Client: The target is Prp, a ribosomal processing cysteine protease from Eubacteriales.

Its sequence is: MLTARFKLDRQDRVVSFHLDGHAGTAVKGENIICAAASAIAQTAIGSLQDIARIEPDYQAEDGLIRCQVLYNSEDRDQLIQAASLMGSVRIGCMQLEDSYGSQYITCIDER

My starting nanobody is: DVQLQASGGGSVQAGGSLRLSCVASQNISRFFSVGWYRQVPGSQRERVALILLQRIRYAGSVEGRFTISRDNAKNSIYLQMNNLKPEDSAVYYCRARGSGEYWGQGTQVTVSS

A model of the two together, with the target as the first chain:
């Protein structure tokens, strides 16, 4: 089972996400779901770097992807880009949860 | 906030039909997922039918008998239930999900043998 945790600020922007799911629980079909979630997360991280020009605090290893953004830029366009990219990970993971079921991927919002 | 109002439940004999409706207070096209769930007392709520973006899925027990649809112009989600069985008796809840998740209040369906 894959767990996707999202920390939201008072403006409902995703401040951080944490994907954790490879702790020895591989079941047939979970590899495809983990690959999809990883692609969503890594695309967002790369887009933060190349499109928003923000260096996030991130870690990507087997069974773990985490990413955090501080939203401390004075450039309003850059903040909107970062919020949109971080938010897209949450939306993508929630779509995976609805498609495959919470027994395969579970999304959790935290404040 | 989004409010969902479910209706169309009632009592019917086995083999009969019912049409459930769920009206949203806001434009439902903004939700990536809409669906119908049901719950029998003492059991967990189970998914009956789902529209995810434009893909439709049904629980195996209702496939071929139930049809989910949406009408974005009327902000409505429907469940046409045909050839009803006593096992279909439950409270039916509509659900809409986007960045938030919203549930209707439920509508009782009772199928007598």

What is the site like?

Consultant: All structures and outcomes here are predictions, with no experiment behind them. Numbering is sequential along each chain, not by an antibody scheme.

The site is a helical surface where the target's hydrophobic I91 and M94 neighbor acidic E97 and D98. Binder F32 covers the hydrophobic pair, while binder S33, R47, R95 and R97 converge on D98.

Client: Take L52I+I56P in CDR2. L52 rests against target S99, and I56 has no steady contact. If built, would it beat the start?

Consultant: Most likely, by the prediction, so it becomes the parent. I52 meets target D98 and S99, and binder L50 gains contact with D98, though binder R57 trades its hydrogen bond for packing. P56 makes no lasting contact. Snugger packing may help, but neither edit is isolated.

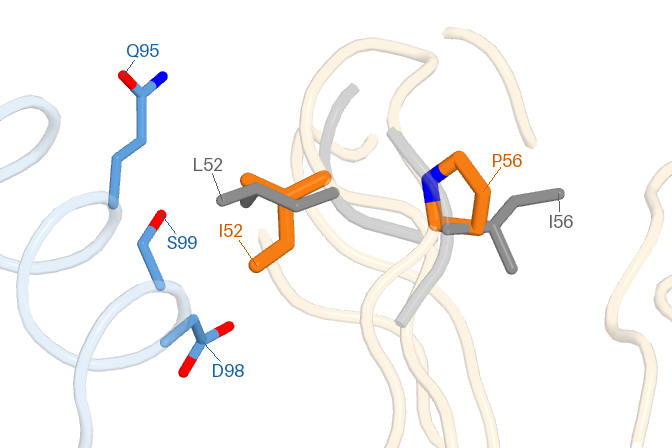
L52I+I56P near target Q95, D98 and S99, with old side chains gray, new ones orange and target residues blue. Here and below, any dashes link polar atoms that lie close in one sampled model; the text goes by what most predictions agree on, which may be fewer bonds.

Client: F32 packs against target I91, M94 and Q95, and binder L53 grazes Q95. Where does F32E+L53N land relative to the parent?

Consultant: Far below it in the prediction, with no reliable pose. Putting charge on a hydrophobic patch is a plausible cause.

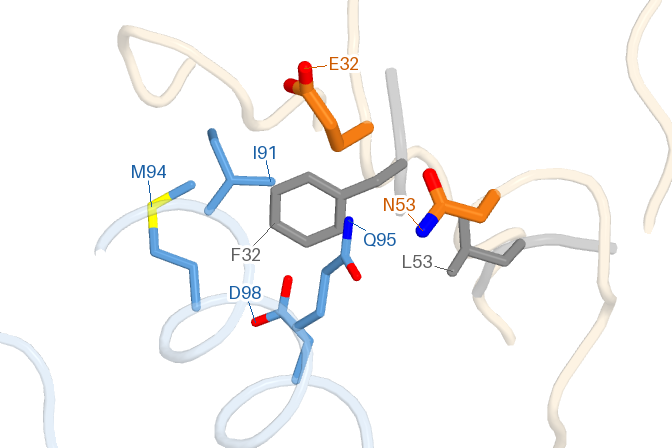
F32E+L53N beside target I91, M94, Q95 and D98.

Client: Binder R57 touches target S99, while the binder's own S99 hydrogen-bonds through its backbone to target R90. Is R57K+S99Y worse at binding?

Consultant: No, it is predicted to be better, and both edits carry forward. Y99 keeps the R90 bond, packs against target D12 and I91, and hydrogen-bonds to D12's backbone. K57 adds a bond to target S99's backbone. Tyrosine's reach probably widens the interface, though either edit could contribute.

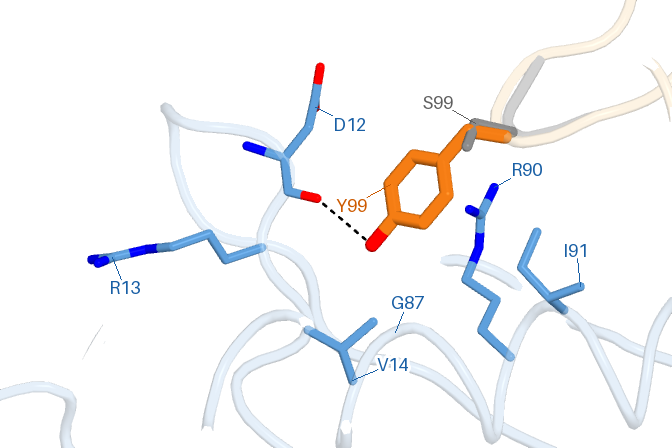
S99Y among target D12, R90 and I91.

Client: Binder G98 brushes target I91 and M94, and Y99 spans D12, R90 and I91. Would G98P+Y99W beat the parent?

Consultant: Probably not; it is expected to fall far short, and its placement is uncertain. Proline may distort CDR3, or tryptophan may be too bulky.

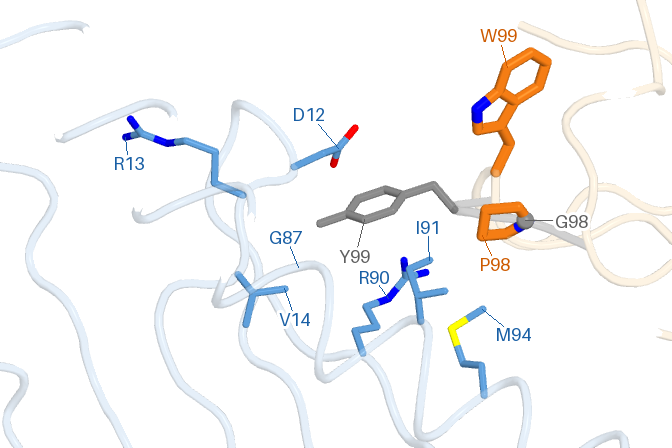
G98P+Y99W near target D12, R90, I91 and M94.

Client: Where does F32E alone land, replacing the ring over target I91, M94 and Q95?

Consultant: Far below the parent, as modelled. E32 keeps only M94 and sits near the like charge of target D98. Binder Y99 loses both hydrogen bonds and its I91 contact, despite gains at binder I52 and G98. Lost hydrophobic cover and repulsion probably both hurt.

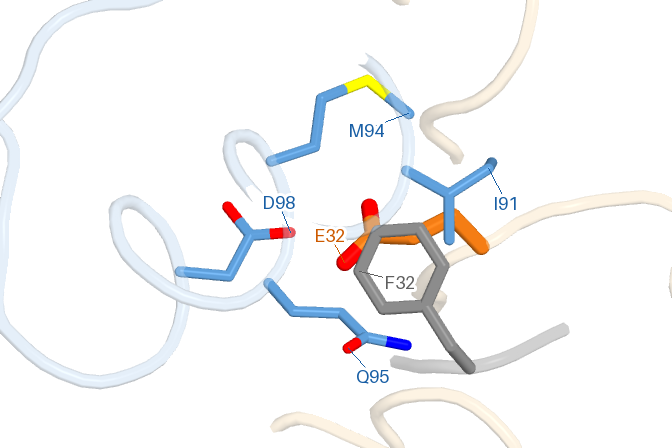
F32E with target I91, M94, Q95 and D98.

Client: Is Y99G worse? The tyrosine engages target D12, R90 and I91.

Consultant: Yes, predicted binding is worse. Glycine keeps the backbone bond to R90 but loses D12 and I91, which suggests that the tyrosine side chain itself contributes.

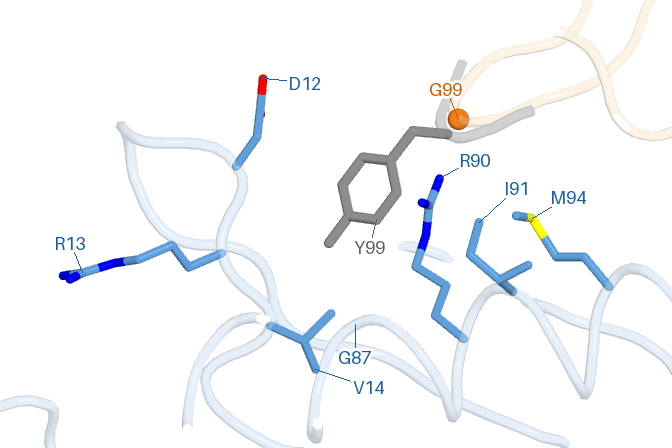
Y99G beside target D12, R90 and I91.

Client: Binder S33 hydrogen-bonds to target D98. Binder R97 forms salt bridges with E97 and D98, packs against M94 and bonds to its backbone. Would S33W+R97N outdo the parent?

Consultant: Probably not; it is computed to fall far short, without a dependable pose. Both edits replace partners of D98, which likely disrupts the polar network.

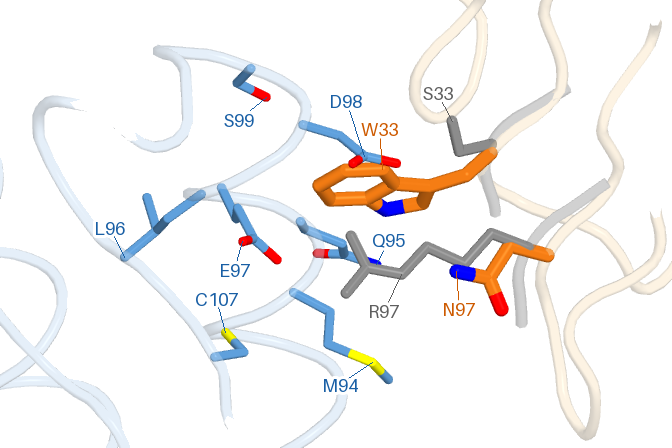
S33W+R97N laid onto the parent's pose, near target M94, E97 and D98.

Client: Where does F32L+K57G land? F32 covers the hydrophobic patch, and K57 touches and hydrogen-bonds to target S99.

Consultant: The prediction puts it far below the parent, with no clear placement. Leucine may cover too little, while glycine removes a side chain and may loosen CDR2.

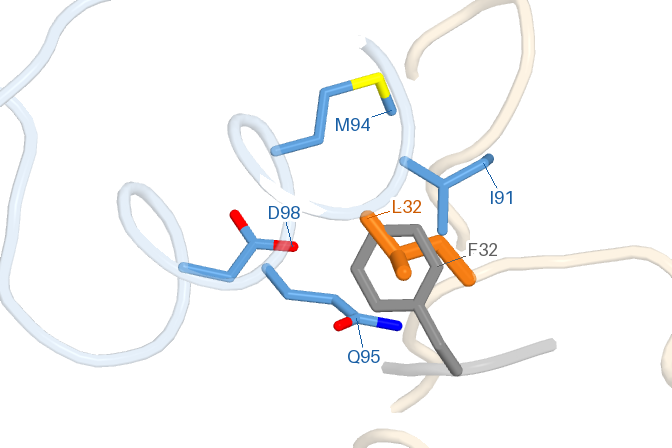
F32L against target I91, M94 and Q95.

Client: Is R97Y+Y99A worse? R97 pairs with target E97 and D98, and Y99 reaches D12 and I91.

Consultant: Yes, it is predicted to be far worse. Its contacts are uncertain, but giving up both the positive charge and the ring at 99 could undermine CDR3's hold.

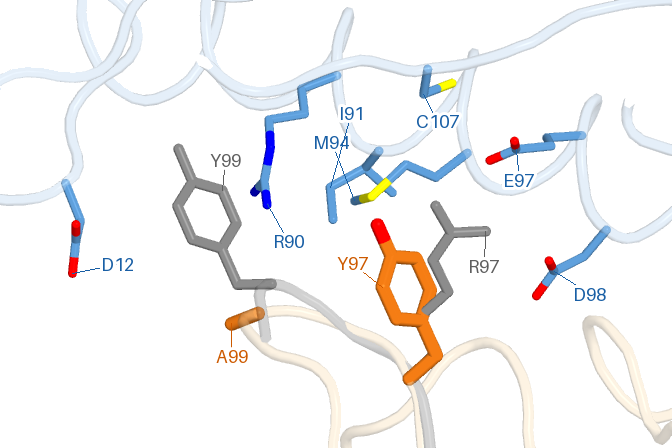
R97Y+Y99A overlaid on the parent's pose, with target D12, I91, E97 and D98.

Client: Would R97N alone beat the parent, replacing the arginine at target M94, E97 and D98?

Consultant: Probably not; modelled binding falls far short, and no convincing pose emerges. Short, neutral asparagine cannot form salt bridges and presumably lacks the reach to lie along M94.

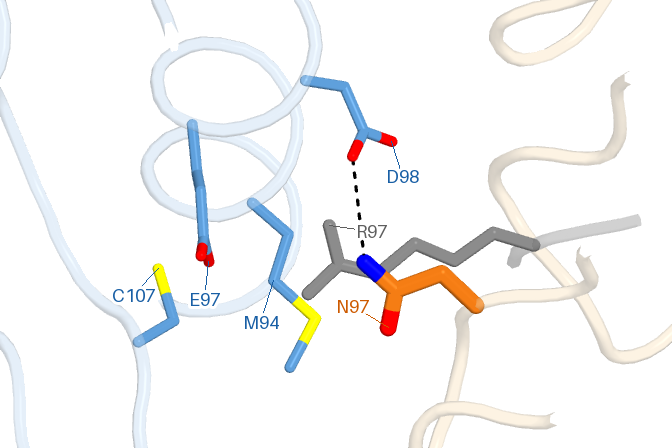
R97N near target M94, E97 and D98.

Client: Binder L50 rests on target D98, and binder G98 skims I91 and M94. Where does L50N+G98N land?

Consultant: Far below the parent, as computed. No trustworthy contacts explain why, though lost packing or crowding at the glycine's position are possibilities.

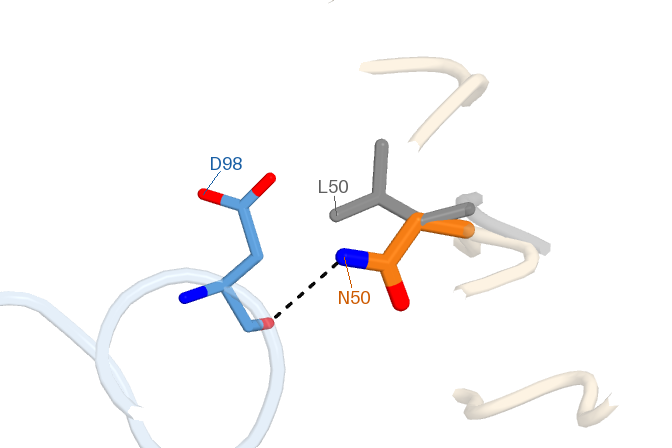
L50N beside target D98.

Client: Is F32L+S33T worse? These CDR1 residues meet the hydrophobic patch and target D98, respectively.

Consultant: Yes, far worse in the prediction, with the pose unresolved. Both edits are chemically mild, so exact shape may matter at one or both positions.

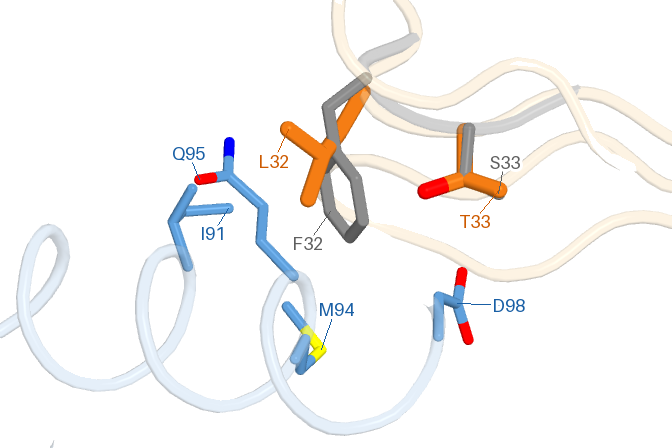
F32L+S33T laid onto the parent's pose, by target I91, M94, Q95 and D98.

Client: Would F32D+K57G beat the parent? The old residues touch the hydrophobic patch and target S99.

Consultant: Probably not; it is expected to fall far short and has no reliable placement. Aspartate may suffer as glutamate does near target D98, but K57G could share the blame.

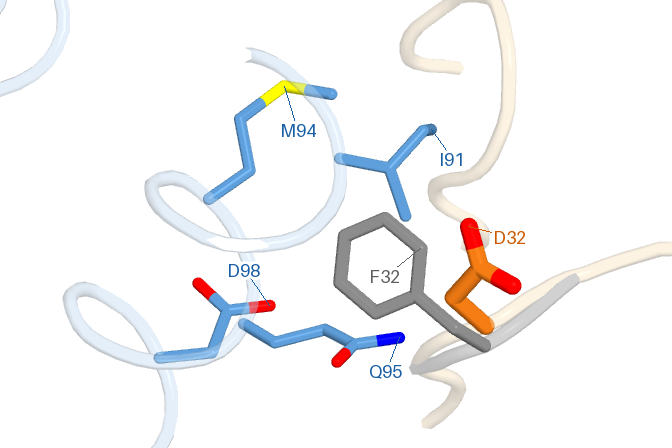
F32D overlaid on the parent's pose, with target I91, M94, Q95 and D98.

Client: Where does F32Y land, adding a hydroxyl to the ring on target I91, M94 and Q95?

Consultant: Far below the parent in predicted binding. Without a settled pose the cause is unclear, but the hydroxyl may lack room or a hydrogen-bond partner.

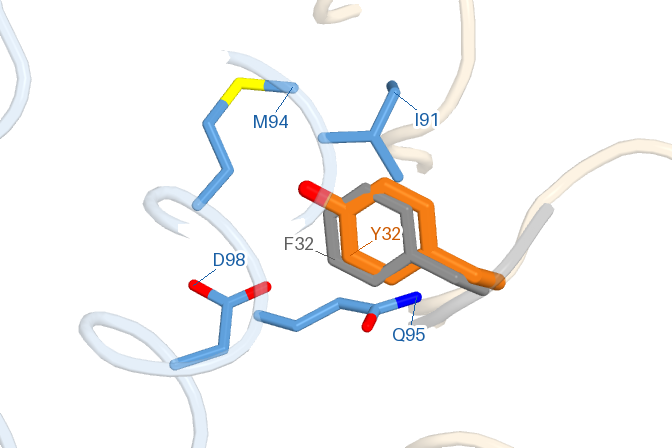
F32Y near target I91, M94 and Q95.

Client: Binder G100 has no steady target contact. Is G100F worse?

Consultant: No, it is computed to be better, and becomes the parent. F100 packs against target D12, although binder L50 loses its D98 contact. The ring probably extends the surface already covered by neighboring Y99.

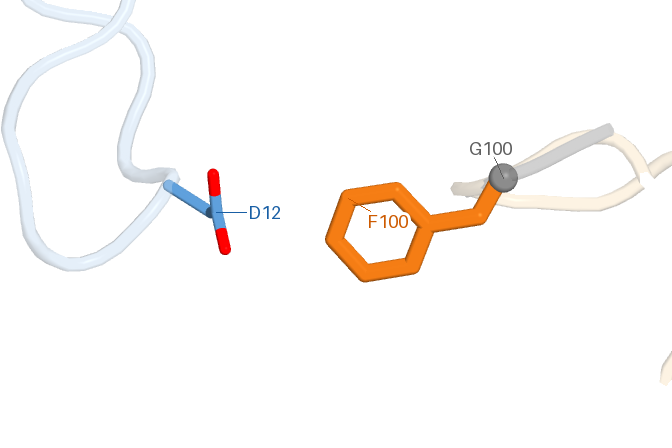
G100F beside target D12.

Client: Would Y99L beat this parent? Y99 still contacts target D12, R90 and I91.

Consultant: Probably not; the prediction has it far short, with no dependable pose. Branched leucine lacks the flat ring and hydroxyl, but that alone doesn't explain why glycine retains a pose here and leucine does not.

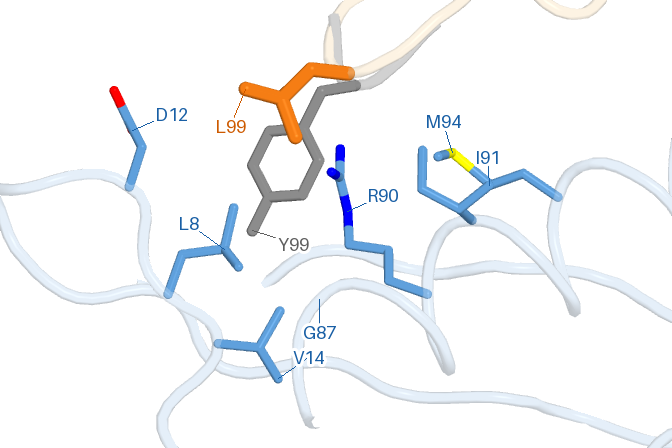
Y99L laid onto the parent's pose, among target D12, R90 and I91.

Client: And where does Y99K land, replacing that same tyrosine at target D12, R90 and I91?

Consultant: Below the parent, as modelled. K99 keeps the D12 packing and R90 bond but loses I91 and the hydrogen bond to D12. Binder R47 also loses a salt bridge with target D98. A flexible chain seems to replace only part of what tyrosine does.

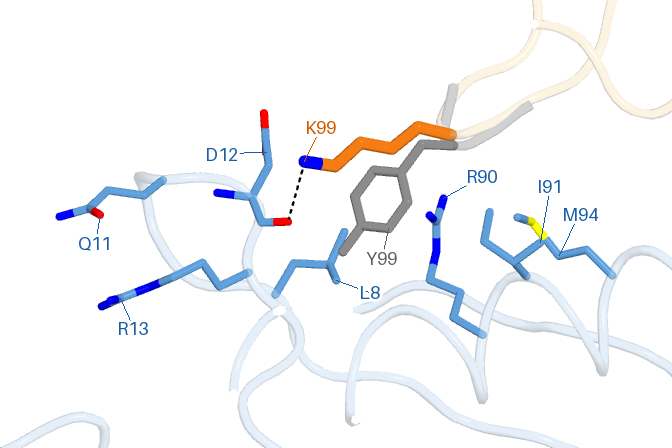
Y99K near target D12, R90 and I91.

Client: Is S33A+F100G worse? S33 hydrogen-bonds to target D98, and F100 lies against D12.

Consultant: Yes, it is predicted to be far worse. A33 only grazes D98, G100 loses D12, and binder R47's salt bridge disappears. Undoing G100F presumably costs something, and removing serine's hydroxyl may add to it.

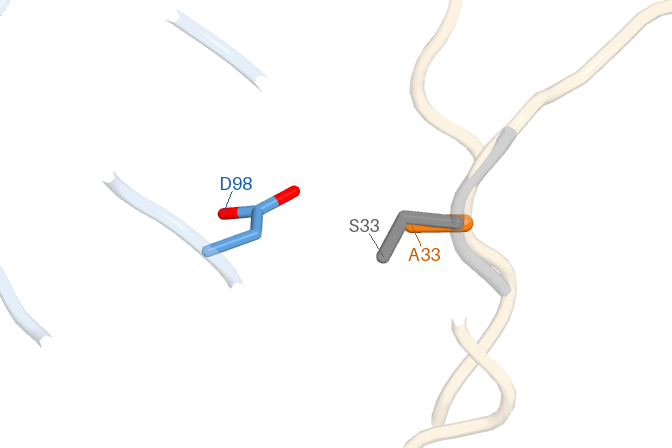
S33A beside target D98.

Client: Which design is best overall?

Consultant: The one carrying L52I+I56P+R57K+S99Y+G100F. It is predicted to bind far better than the start, with a confidently modelled interface.

Its sequence is: DVQLQASGGGSVQAGGSLRLSCVASQNISRFFSVGWYRQVPGSQRERVALIILQRPKYAGSVEGRFTISRDNAKNSIYLQMNNLKPEDSAVYYCRARGYFEYWGQGTQVTVSS

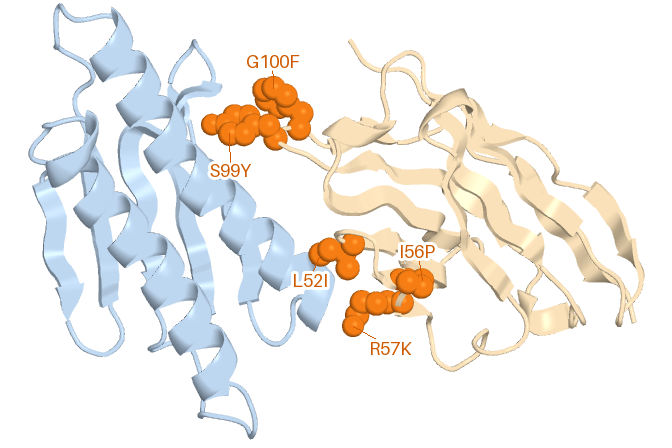
The final complex, with the target pale blue, the binder pale orange and side chains that differ from the start as orange spheres.

Client: What does this target want from a binder?

Consultant: The predictions favor phenylalanine at binder position 32, over target I91, M94 and Q95. Around target D98 they favor a small hydrogen-bond donor, S33, and long, positive side chains: R47, R95 and R97, of which only R97 is tested by an edit. Binder I52 and K57 pack nearby at target S99. Tyrosine at binder 99 and phenylalanine at 100 extend the interface to target D12.

They argue against an acid or even an added hydroxyl at 32, a short neutral residue at 97, and glycine, leucine or lysine at 99. Edits at binder 33, 50 and 98 also fare poorly, but only appear in pairs, so that warning is less certain.